# Designing a nanobody against a CDGSH iron-binding domain

## The target and its site

The target is an iron-binding zinc finger CDGSH-type domain-containing protein from a eukaryote, and the chain used here may be one domain of a longer protein. CDGSH domains are best known for holding an iron-sulfur cluster.

Target sequence: MSVVVRAGQINAEIKKDVDKVVDMLKAEDLPKKAVFCRCWKSKKFPYCDGAHAKHNTETGDNVGPLIVEKAA

The site is a compact patch made of three kinds of structure. Lys33, Ala34, Val35, Ile67 and Glu69 lie in strands. Ala51, His52, Ala53, Lys54 and Thr57 lie in helices. Loops supply Pro31, Lys32, Lys43, Lys44, Tyr47, Cys48, Asp49, Gly50 and Pro65. The patch is rich in lysine, with small hydrophobic areas between the charges.

The binder is a nanobody, a single antibody domain that meets its target mainly through three loops, CDR1, CDR2 and CDR3. Residues are numbered straight along the chain, not by an antibody scheme.

Starting nanobody: QVQLVESGGGLVQAGGSLRLSCAASGRTKDITMRGWFRQAPGKERDIVAAIMISGDPTYYADSVKGRFTISRDNAKNTVYLQMNSLKPEDTAVYYCNAEYINYKDYEAYTSWGQGTQVTVSS

The two are predicted to dock like this:
Amino acid sequence: MSVVVRAGQINAEIKKDVDKVVDMLKAEDLPKKAVFCRCWKSKKFPYCDGAHAKHNTETGDNVGPLIVEKAA
Amino acid sequence: QVQLVESGGGLVQAGGSLRLSCAASGRTKDITMRGWFRQAPGKERDIVAAIMISGDPTYYADSVKGRFTISRDNAKNTVYLQMNSLKPEDTAVYYCNAEYINYKDYEAYTSWGQGTQVTVSS
């Protein structure tokens, strides 16, 4: 299966069958250190799976995750 | 301040197996990702596998899926790369890395090991 990426799209891959990709999470349900995808390529979206490292290597980009750490 | 030391490289026949280790020291609690990369002669360094510390999701390059497995041992601050069904094209210097946050400046950094040679003979 091939994916056609349009110029200017930030999200080429994630949940293309819905109107808008939204994830709502409650703070109490997060792990102590929650690591979220900002590359739009994680197979564990909205959580980071390391796909940003491949993206950066291939394109020379500097994308990294959003990290949310709960207070102790 | 994260230091990384790779070990386990060597010469192995095609079809064989090898396990690489990467021990981390220093501020290991700040690490967010551990990875393995490789660089063959005359080629650019390329990703092999990665593991995110939170929840342990893994990433693999297509060329190694099904043959290589990344794993970690938290007690030893060590990640491993189990390499099975090795091919001559897997010959490269293998580097481990770690992405981490320095909480003095809240910026992201990457540390690299010195590399370990893997040679696969046919």
């Amino acid at each position: 299966m091939s994916v056609v990426v349009r110029a200017g799209q930030i999200n080429a891959e994630i949940k293309k069958d819905v109107d808008k990709v939204v994830d709502m999470l409650k703070a109490e349900d997060l792990p102590k250190k929650a690591v979220f995808c900002r590359c739009w390529k994680s197979k564990k979206f909205p959580y980071c799976d390391g796909a940003h490292a491949k993206h950066n290597t291939e394109t020379g980009d500097n994308v990294g995750p959003l990290i949310v750490e709960k207070a102790a | 301040q994260v230091q990384l030391v790779e070990s386990g490289g060597g010469l192995v026949q095609a079809g064989g197996s090898l396990r690489l280790s990467c021990a981390a020291s220093g501020r290991t609690k700040d690490i967010t990702m551990r990875g393995w990369f490789r660089q063959a002669p005359g080629k650019e360094r390329d990703i092999v596998a990665a593991i995110m510390i939170s929840g342990d999701p893994t990433y693999y390059a297509d060329s190694v899926k099904g043959r290589f497995t990344i794993s970690r041992d938290n007690a030893k601050n060590t990640v491993y790369l189990q390499m099975n069904s090795l091919k001559p094209e897997d010959t490269a210097v293998y580097y481990c890395n770690a992405e981490y946050i320095n909480y003095k400046d809240y910026e992201a950094y990457t540390s690299w090991g010195q590399g370990t040679q893997v040679t696969v003979s046919s």

Every structure and every binding outcome below comes from a structure prediction model; none was measured in a laboratory. The model does not place the starting nanobody on the target with confidence, so its contacts cannot be read. Each mutant is compared with the parent, meaning the best design up to that point.

## CDR2 and CDR1 around the helix

The first mutant carries G55Q, in CDR2. Predicted binding is stronger than for the starting design, and this mutant becomes the parent. Glycine has no side chain to offer, whereas the new Gln55 lies against the target's Pro31. That added contact surface may be part of the gain, though without a reliable starting pose there is no earlier interface to compare.

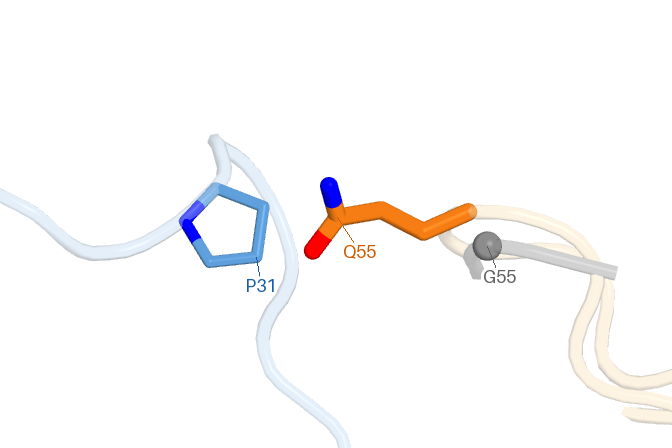
Close-up of G55Q, with the old side chain in gray, the new one in orange and the target's Pro31 in blue. Each close-up shows one of several predicted models, with close polar atoms joined by dashes; some don't hold up in repeat predictions, and the text doesn't count them.

The next mutant tests M33I, in CDR1. It is predicted to bind worse, and the parent stays. In the parent, the binder's Met33 rests against Ala53 on the target helix; with Ile33, the model no longer settles on a trustworthy pose. Both side chains are hydrophobic, so a change in polarity cannot be the reason. The difference in shape might be, but the contacts do not show it.

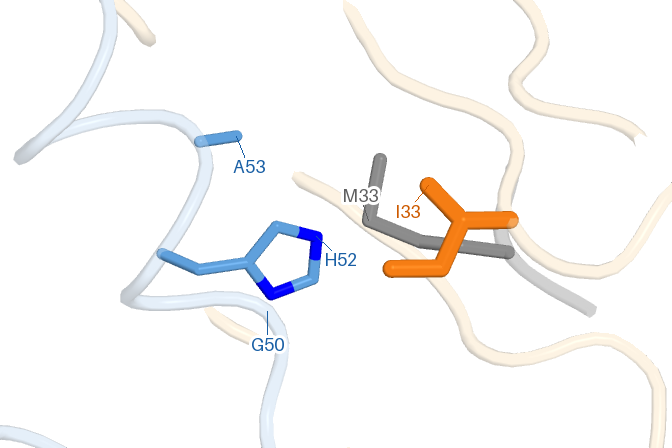
Close-up of M33I, with the target's Gly50, His52 and Ala53 drawn.

T58K follows, further along CDR2. The mutant scores level with the parent and is not carried forward. Thr58 sits at the margin of the interface, only just within reach of the target's Asp49, and Lys58 is no closer. A lysine could in principle pair with an aspartate, but here the two seem too far apart for the charge to count.

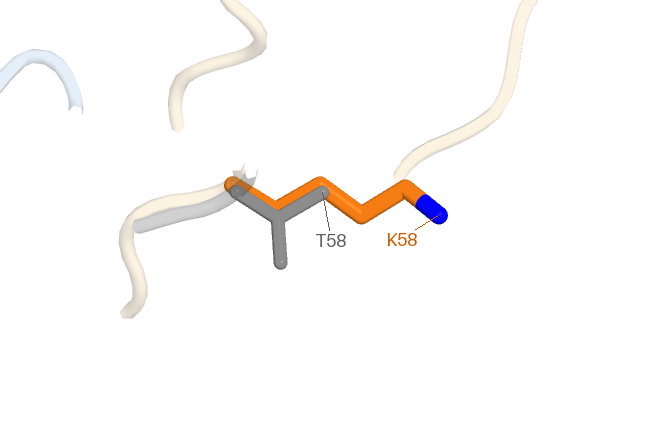
Close-up of T58K, where no target residue is close enough to be drawn.

One position on, Y59R replaces an aromatic CDR2 residue with a charged one. This mutant scores far below the parent, which is kept. Tyr59 lies across the target's Gly50, Ala51 and Lys54, and no confident pose survives the replacement. A likely reason is that arginine brings a positive charge to a spot beside Lys54, which is also positive, while giving up the tyrosine ring.

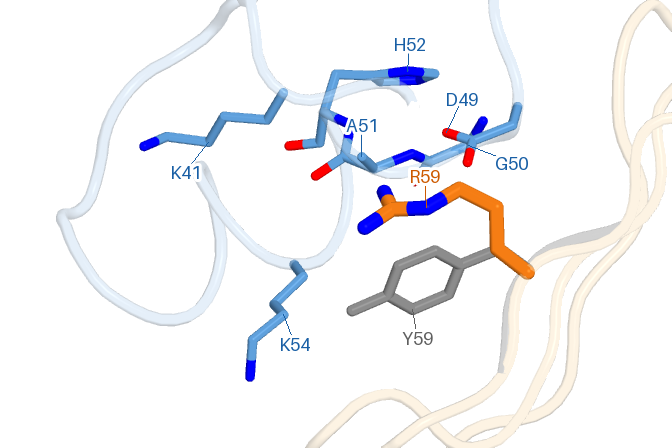
Close-up of Y59R, laid onto the earlier design's pose, with the target's Lys41, Asp49, Gly50, Ala51, His52 and Lys54 drawn.

## The CDR2 tip beside Lys33

Now the tip of CDR2, with S54F. Predicted binding is about the same, so Ser54 stays in the parent. The serine side chain hydrogen-bonds to the backbone of the target's Lys33. Phe54 gives that up and instead lies against Lys33 and Val35. Elsewhere, the binder's Ile101 loses its contact with Ile67, and the binder's Asp46 comes near the target's Glu58, a pairing of like charges. The new aromatic contact may simply be offset by these losses.

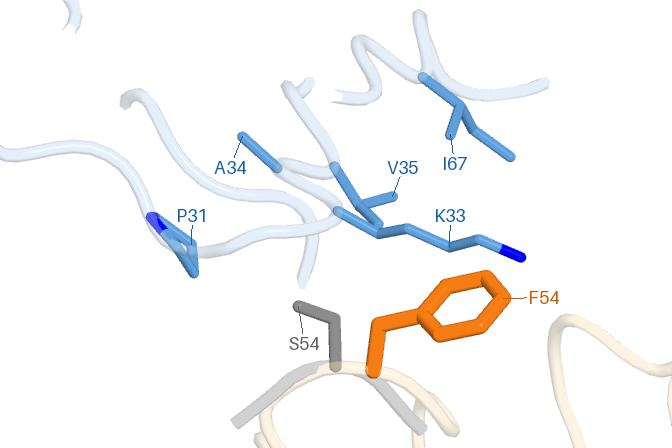
Close-up of S54F, with the target's Pro31, Lys33, Ala34, Val35 and Ile67 drawn.

A four-part mutant comes next: S54E + Q55I + E99Y + I101F, two replacements in CDR2 and two in CDR3. It is predicted to bind far worse, and the parent stands. All four parent residues touch the target. Ser54 bonds to the Lys33 backbone, Gln55 meets Pro31, Glu99 both hydrogen-bonds with and lies against His52, and Ile101 covers Ile67. The mutant has no dependable pose, so none of these contacts can be traced into it. With four changes made at once, the drop cannot be pinned on any one of them.

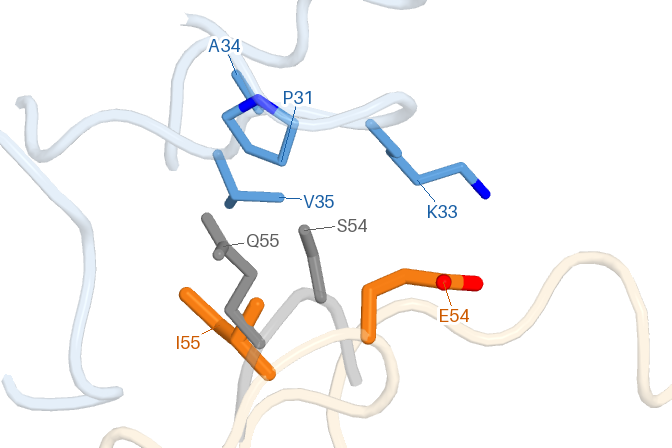
Close-up of S54E and Q55I from the four-part mutant, laid onto the earlier design's pose, with the target's Pro31, Lys33, Ala34 and Val35 drawn.

Position 55 is then tested alone with Q55L. The mutant scores on a par with the parent, and Gln55 is retained. Leu55 keeps the contact with Pro31 and adds one with Tyr47, while the binder's Pro57 gains a contact with Lys44. On paper the interface has grown, yet the prediction does not improve, and the contacts do not explain why.

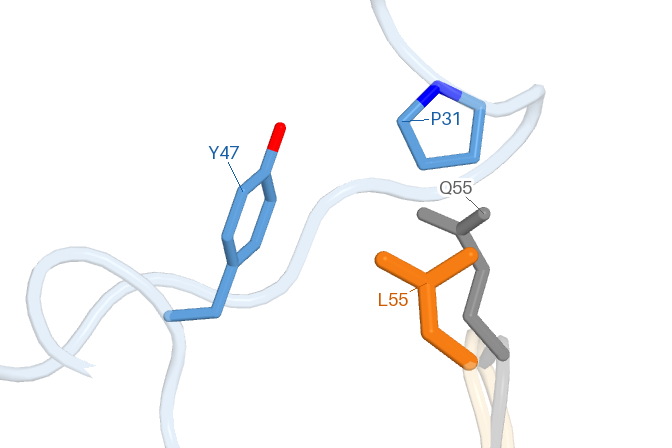
Close-up of Q55L, with the target's Pro31 and Tyr47 drawn.

## CDR1 and the neighbouring strands

T32V moves the focus to CDR1. There is no real difference in predicted binding, and the parent keeps Thr32. Threonine and valine are similar in size, and each lies against the target's Ile67. Pro57 again picks up a contact with Lys44. The close match in size probably accounts for the even result.

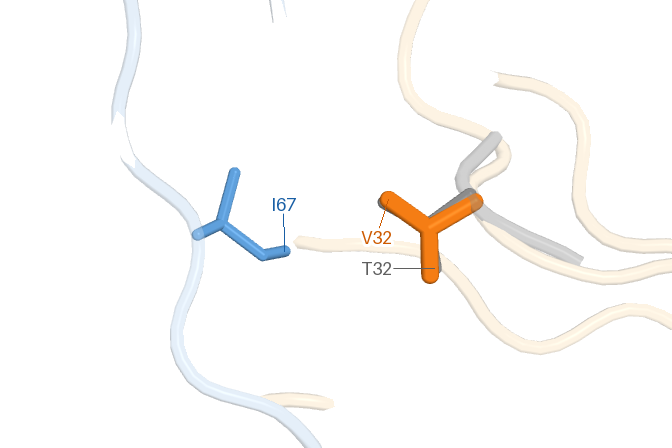
Close-up of T32V, with the target's Ile67 drawn.

Another four-part mutant combines K29D + M33Y in CDR1 with M52Y + Q55M in CDR2. It scores far below the parent, so nothing is carried forward. In the parent, Lys29 only skirts the target's Lys33, but the other three are better engaged: Met33 with Ala53, Met52 with Cys48 and Asp49, and Gln55 with Pro31. The mutant is not placed confidently. Several contacting residues change together, so the result does not show which replacement does the harm.

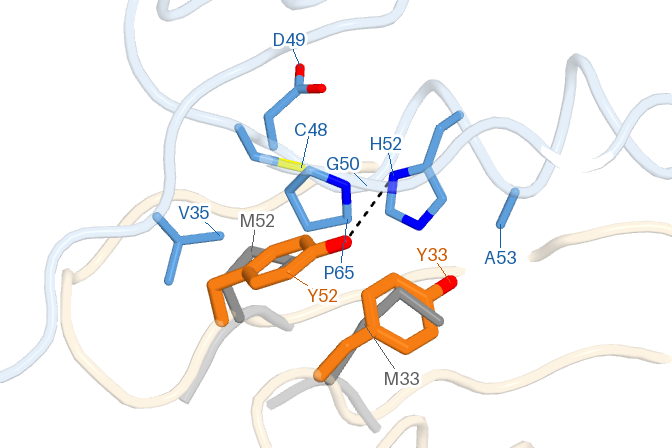
Close-up of M52Y and M33Y from the four-part mutant, with the target's Val35, Cys48, Asp49, Gly50, His52, Ala53 and Pro65 drawn.

## Position 54 and its CDR1 neighbours

At the CDR2 tip, S54Y is tried. Predicted binding is stronger, and this mutant becomes the new parent. Tyr54 hydrogen-bonds with Lys33 and also lies against Lys33 and Val35. Around it, Met52 reaches His52, Gln55 hydrogen-bonds to the Lys33 backbone, and Pro57 touches Lys44. Ile101 loses Ile67, just as it does with phenylalanine. Tyrosine offers both a ring and a hydroxyl group, and that pairing may be why it does better here than serine or phenylalanine, which each offer only one.

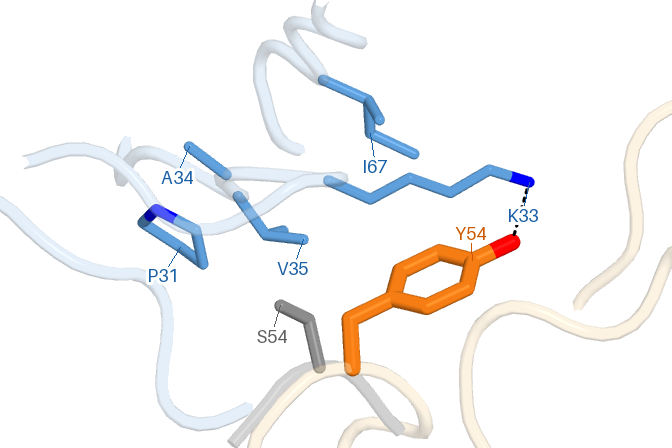
Close-up of S54Y, with the target's Pro31, Lys33, Ala34, Val35 and Ile67 drawn.

M33I returns, now in the Tyr54 background. The mutant is predicted to bind far worse, and the parent keeps Met33. As before, methionine's contact with Ala53 gives way to a model with no confident placement. The replacement is unfavorable by itself in both backgrounds, although the reason remains unclear.

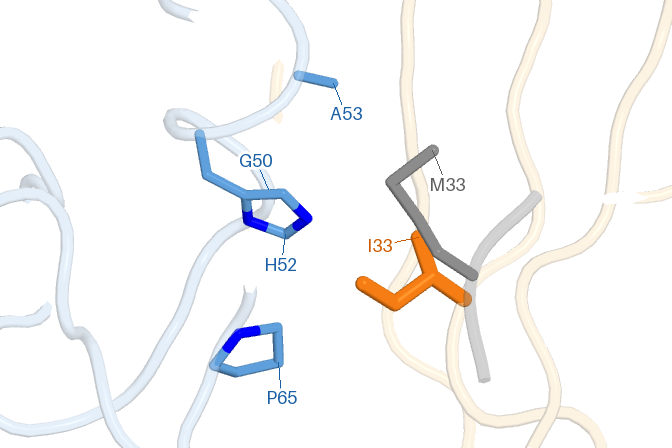
Close-up of M33I in the Tyr54 background, with the target's Gly50, His52, Ala53 and Pro65 drawn.

K29S, also in CDR1, is next. Its score matches the parent's, and Lys29 remains. Neither the lysine nor the serine holds a steady contact with the target, which fits the lack of change.

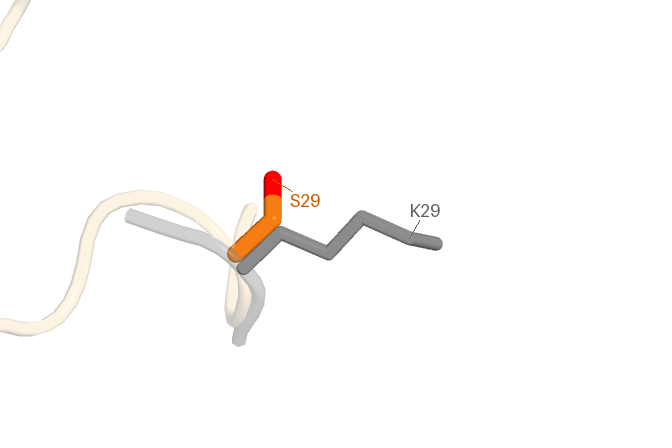
Close-up of K29S, where no target residue is close enough to be drawn.

## CDR1 and CDR3 together

The following mutant joins K29S + T32V + M33I in CDR1 with A108L in CDR3. It scores above the parent and replaces it. The backbone of Ser29 now hydrogen-bonds to Lys33, Val32 lies against Lys33, and Ile33 makes only marginal contact with Val35 and His52. In CDR3, Ala108 had no steady contact, while Leu108 covers Pro65 and Ile67.

Other contacts shift too. The binder's Phe37 meets Ala53, Asp46 forms a salt bridge with Lys54, and Tyr54 reaches Lys32. In exchange, Met52 loses Gly50 and His52, and Tyr54 loses its hydrogen bond with Lys33. Leucine's larger hydrophobic side chain is a plausible contributor, but A108L is not tested alone. The gain belongs to the set, within which M33I is evidently tolerated.

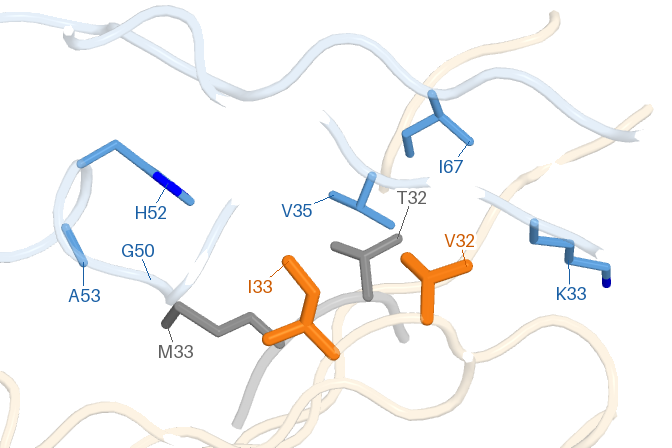
Close-up of M33I and T32V from the four-part mutant, with the target's Lys33, Val35, Gly50, His52, Ala53 and Ile67 drawn.

K104R stays in CDR3. The prediction barely moves, and the parent keeps Lys104. Both residues are positively charged, and neither holds a steady contact with the target, so an even result is unsurprising.

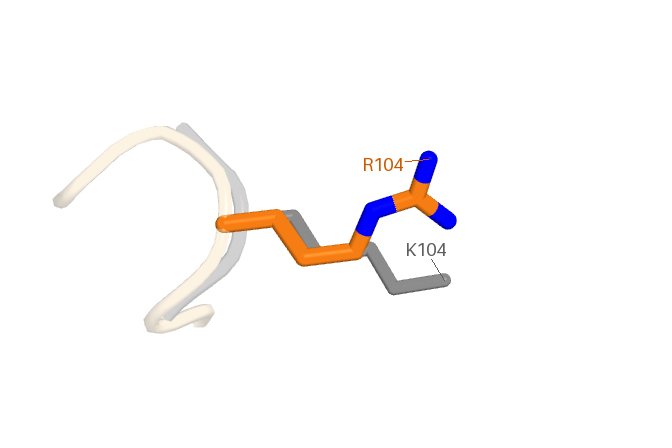
Close-up of K104R, where no target residue is close enough to be drawn.

## The CDR2 turn and the start of CDR1

P57G changes a CDR2 residue that lies against the target's Lys44 and Asp49. The mutant is predicted to bind far better and becomes the parent. Gly57 itself gives up nearly all of that contact, so the benefit must lie elsewhere. Asp30 forms a salt bridge with Lys33, Met52 reaches Val35, and Tyr59 settles against Lys54, while Phe37 and Ile47 both lose Ala53. Glycine is more flexible than proline, which may let the surrounding residues fit the target better.

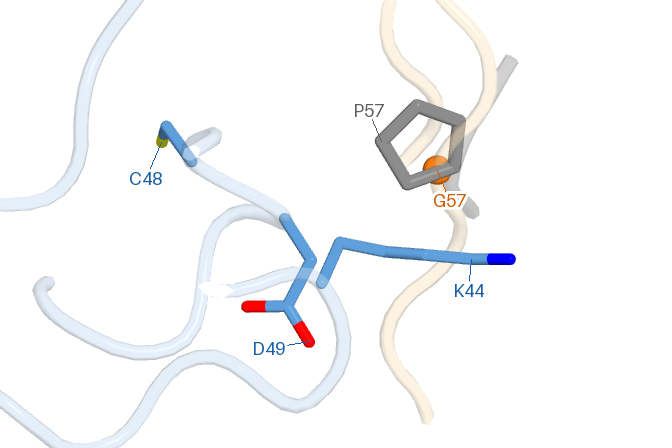
Close-up of P57G, with the target's Lys44, Cys48 and Asp49 drawn.

S29V tests the start of CDR1 in this new background. Predicted binding is far weaker, and Ser29 is kept. The hydrogen bond from the Ser29 backbone to Lys33 disappears, and Val29 has no steady contact of its own. Since the backbone made that bond, the side chain's effect is probably indirect. Valine is hydrophobic, unlike the serine and lysine that scored alike here earlier, and that may suit this stretch of loop poorly.

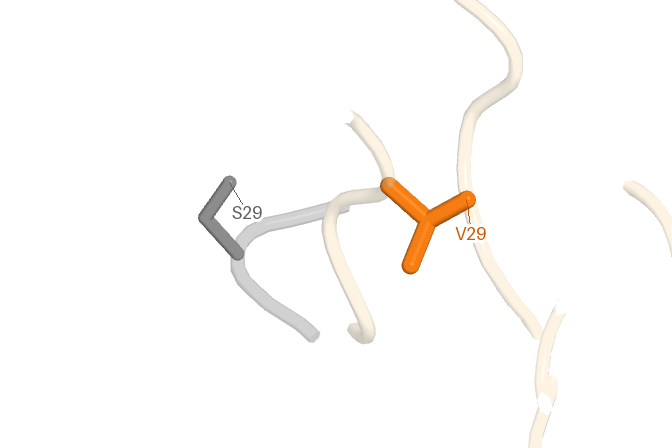
Close-up of S29V, with the old binder laid onto the new pose and no target residue close enough to be drawn.

## The best design

The best design is the P57G mutant, which also carries K29S, T32V, M33I, S54Y, G55Q and A108L. It is predicted to bind far better than the starting nanobody, and the model now places it with confidence.

Final nanobody: QVQLVESGGGLVQAGGSLRLSCAASGRTSDIVIRGWFRQAPGKERDIVAAIMIYQDGTYYADSVKGRFTISRDNAKNTVYLQMNSLKPEDTAVYYCNAEYINYKDYELYTSWGQGTQVTVSS

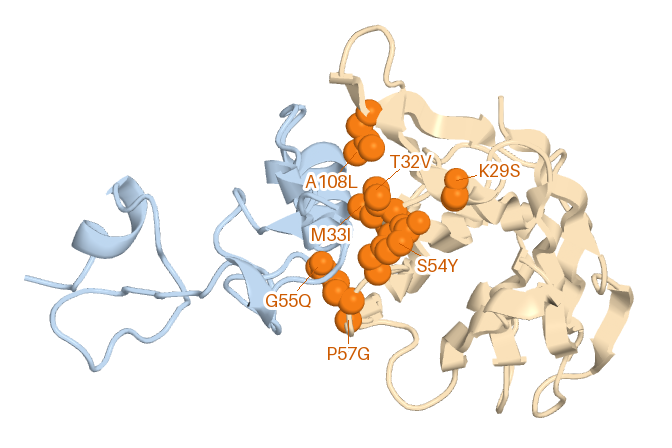
The whole final complex, with the target in pale blue, the binder in pale orange and the side chains that differ from the start as orange spheres.

## What this target wants from a binder

The predictions favor a binder that centers CDR2 on the target's Lys33 and Val35 and on the loop from Tyr47 to Gly50. Position 54 does best with tyrosine, an aromatic side chain with a polar group. Position 55 wants a side chain with some reach: glutamine serves well, hydrogen-bonding to the backbone of Val35 and Cys48 in the final model, and leucine scored about the same earlier. Tyr59 should stay aromatic, since it covers Asp49, Gly50, Ala51 and Lys54. At position 57, flexible glycine is favored over proline even though it touches little itself.

CDR1 supports this from the Lys33 side. Asp30 supplies a negative charge for that lysine, Val32 adds hydrophobic contact, and position 29 is better polar than hydrophobic. In CDR3, Ile101 covers Ile67, Tyr103 bonds with Lys33 and Glu69, and Leu108 covers Pro65, although the value of leucine there is known only from a combined mutant.

The clearest thing to avoid is a positive charge at position 59, next to Lys54. Position 33 calls for care: isoleucine is unfavorable alone but accepted alongside the other CDR1 and CDR3 changes. One blemish remains in the final model, where the binder's Lys65 sits near the target's Lys43, two like charges that a future mutant could separate.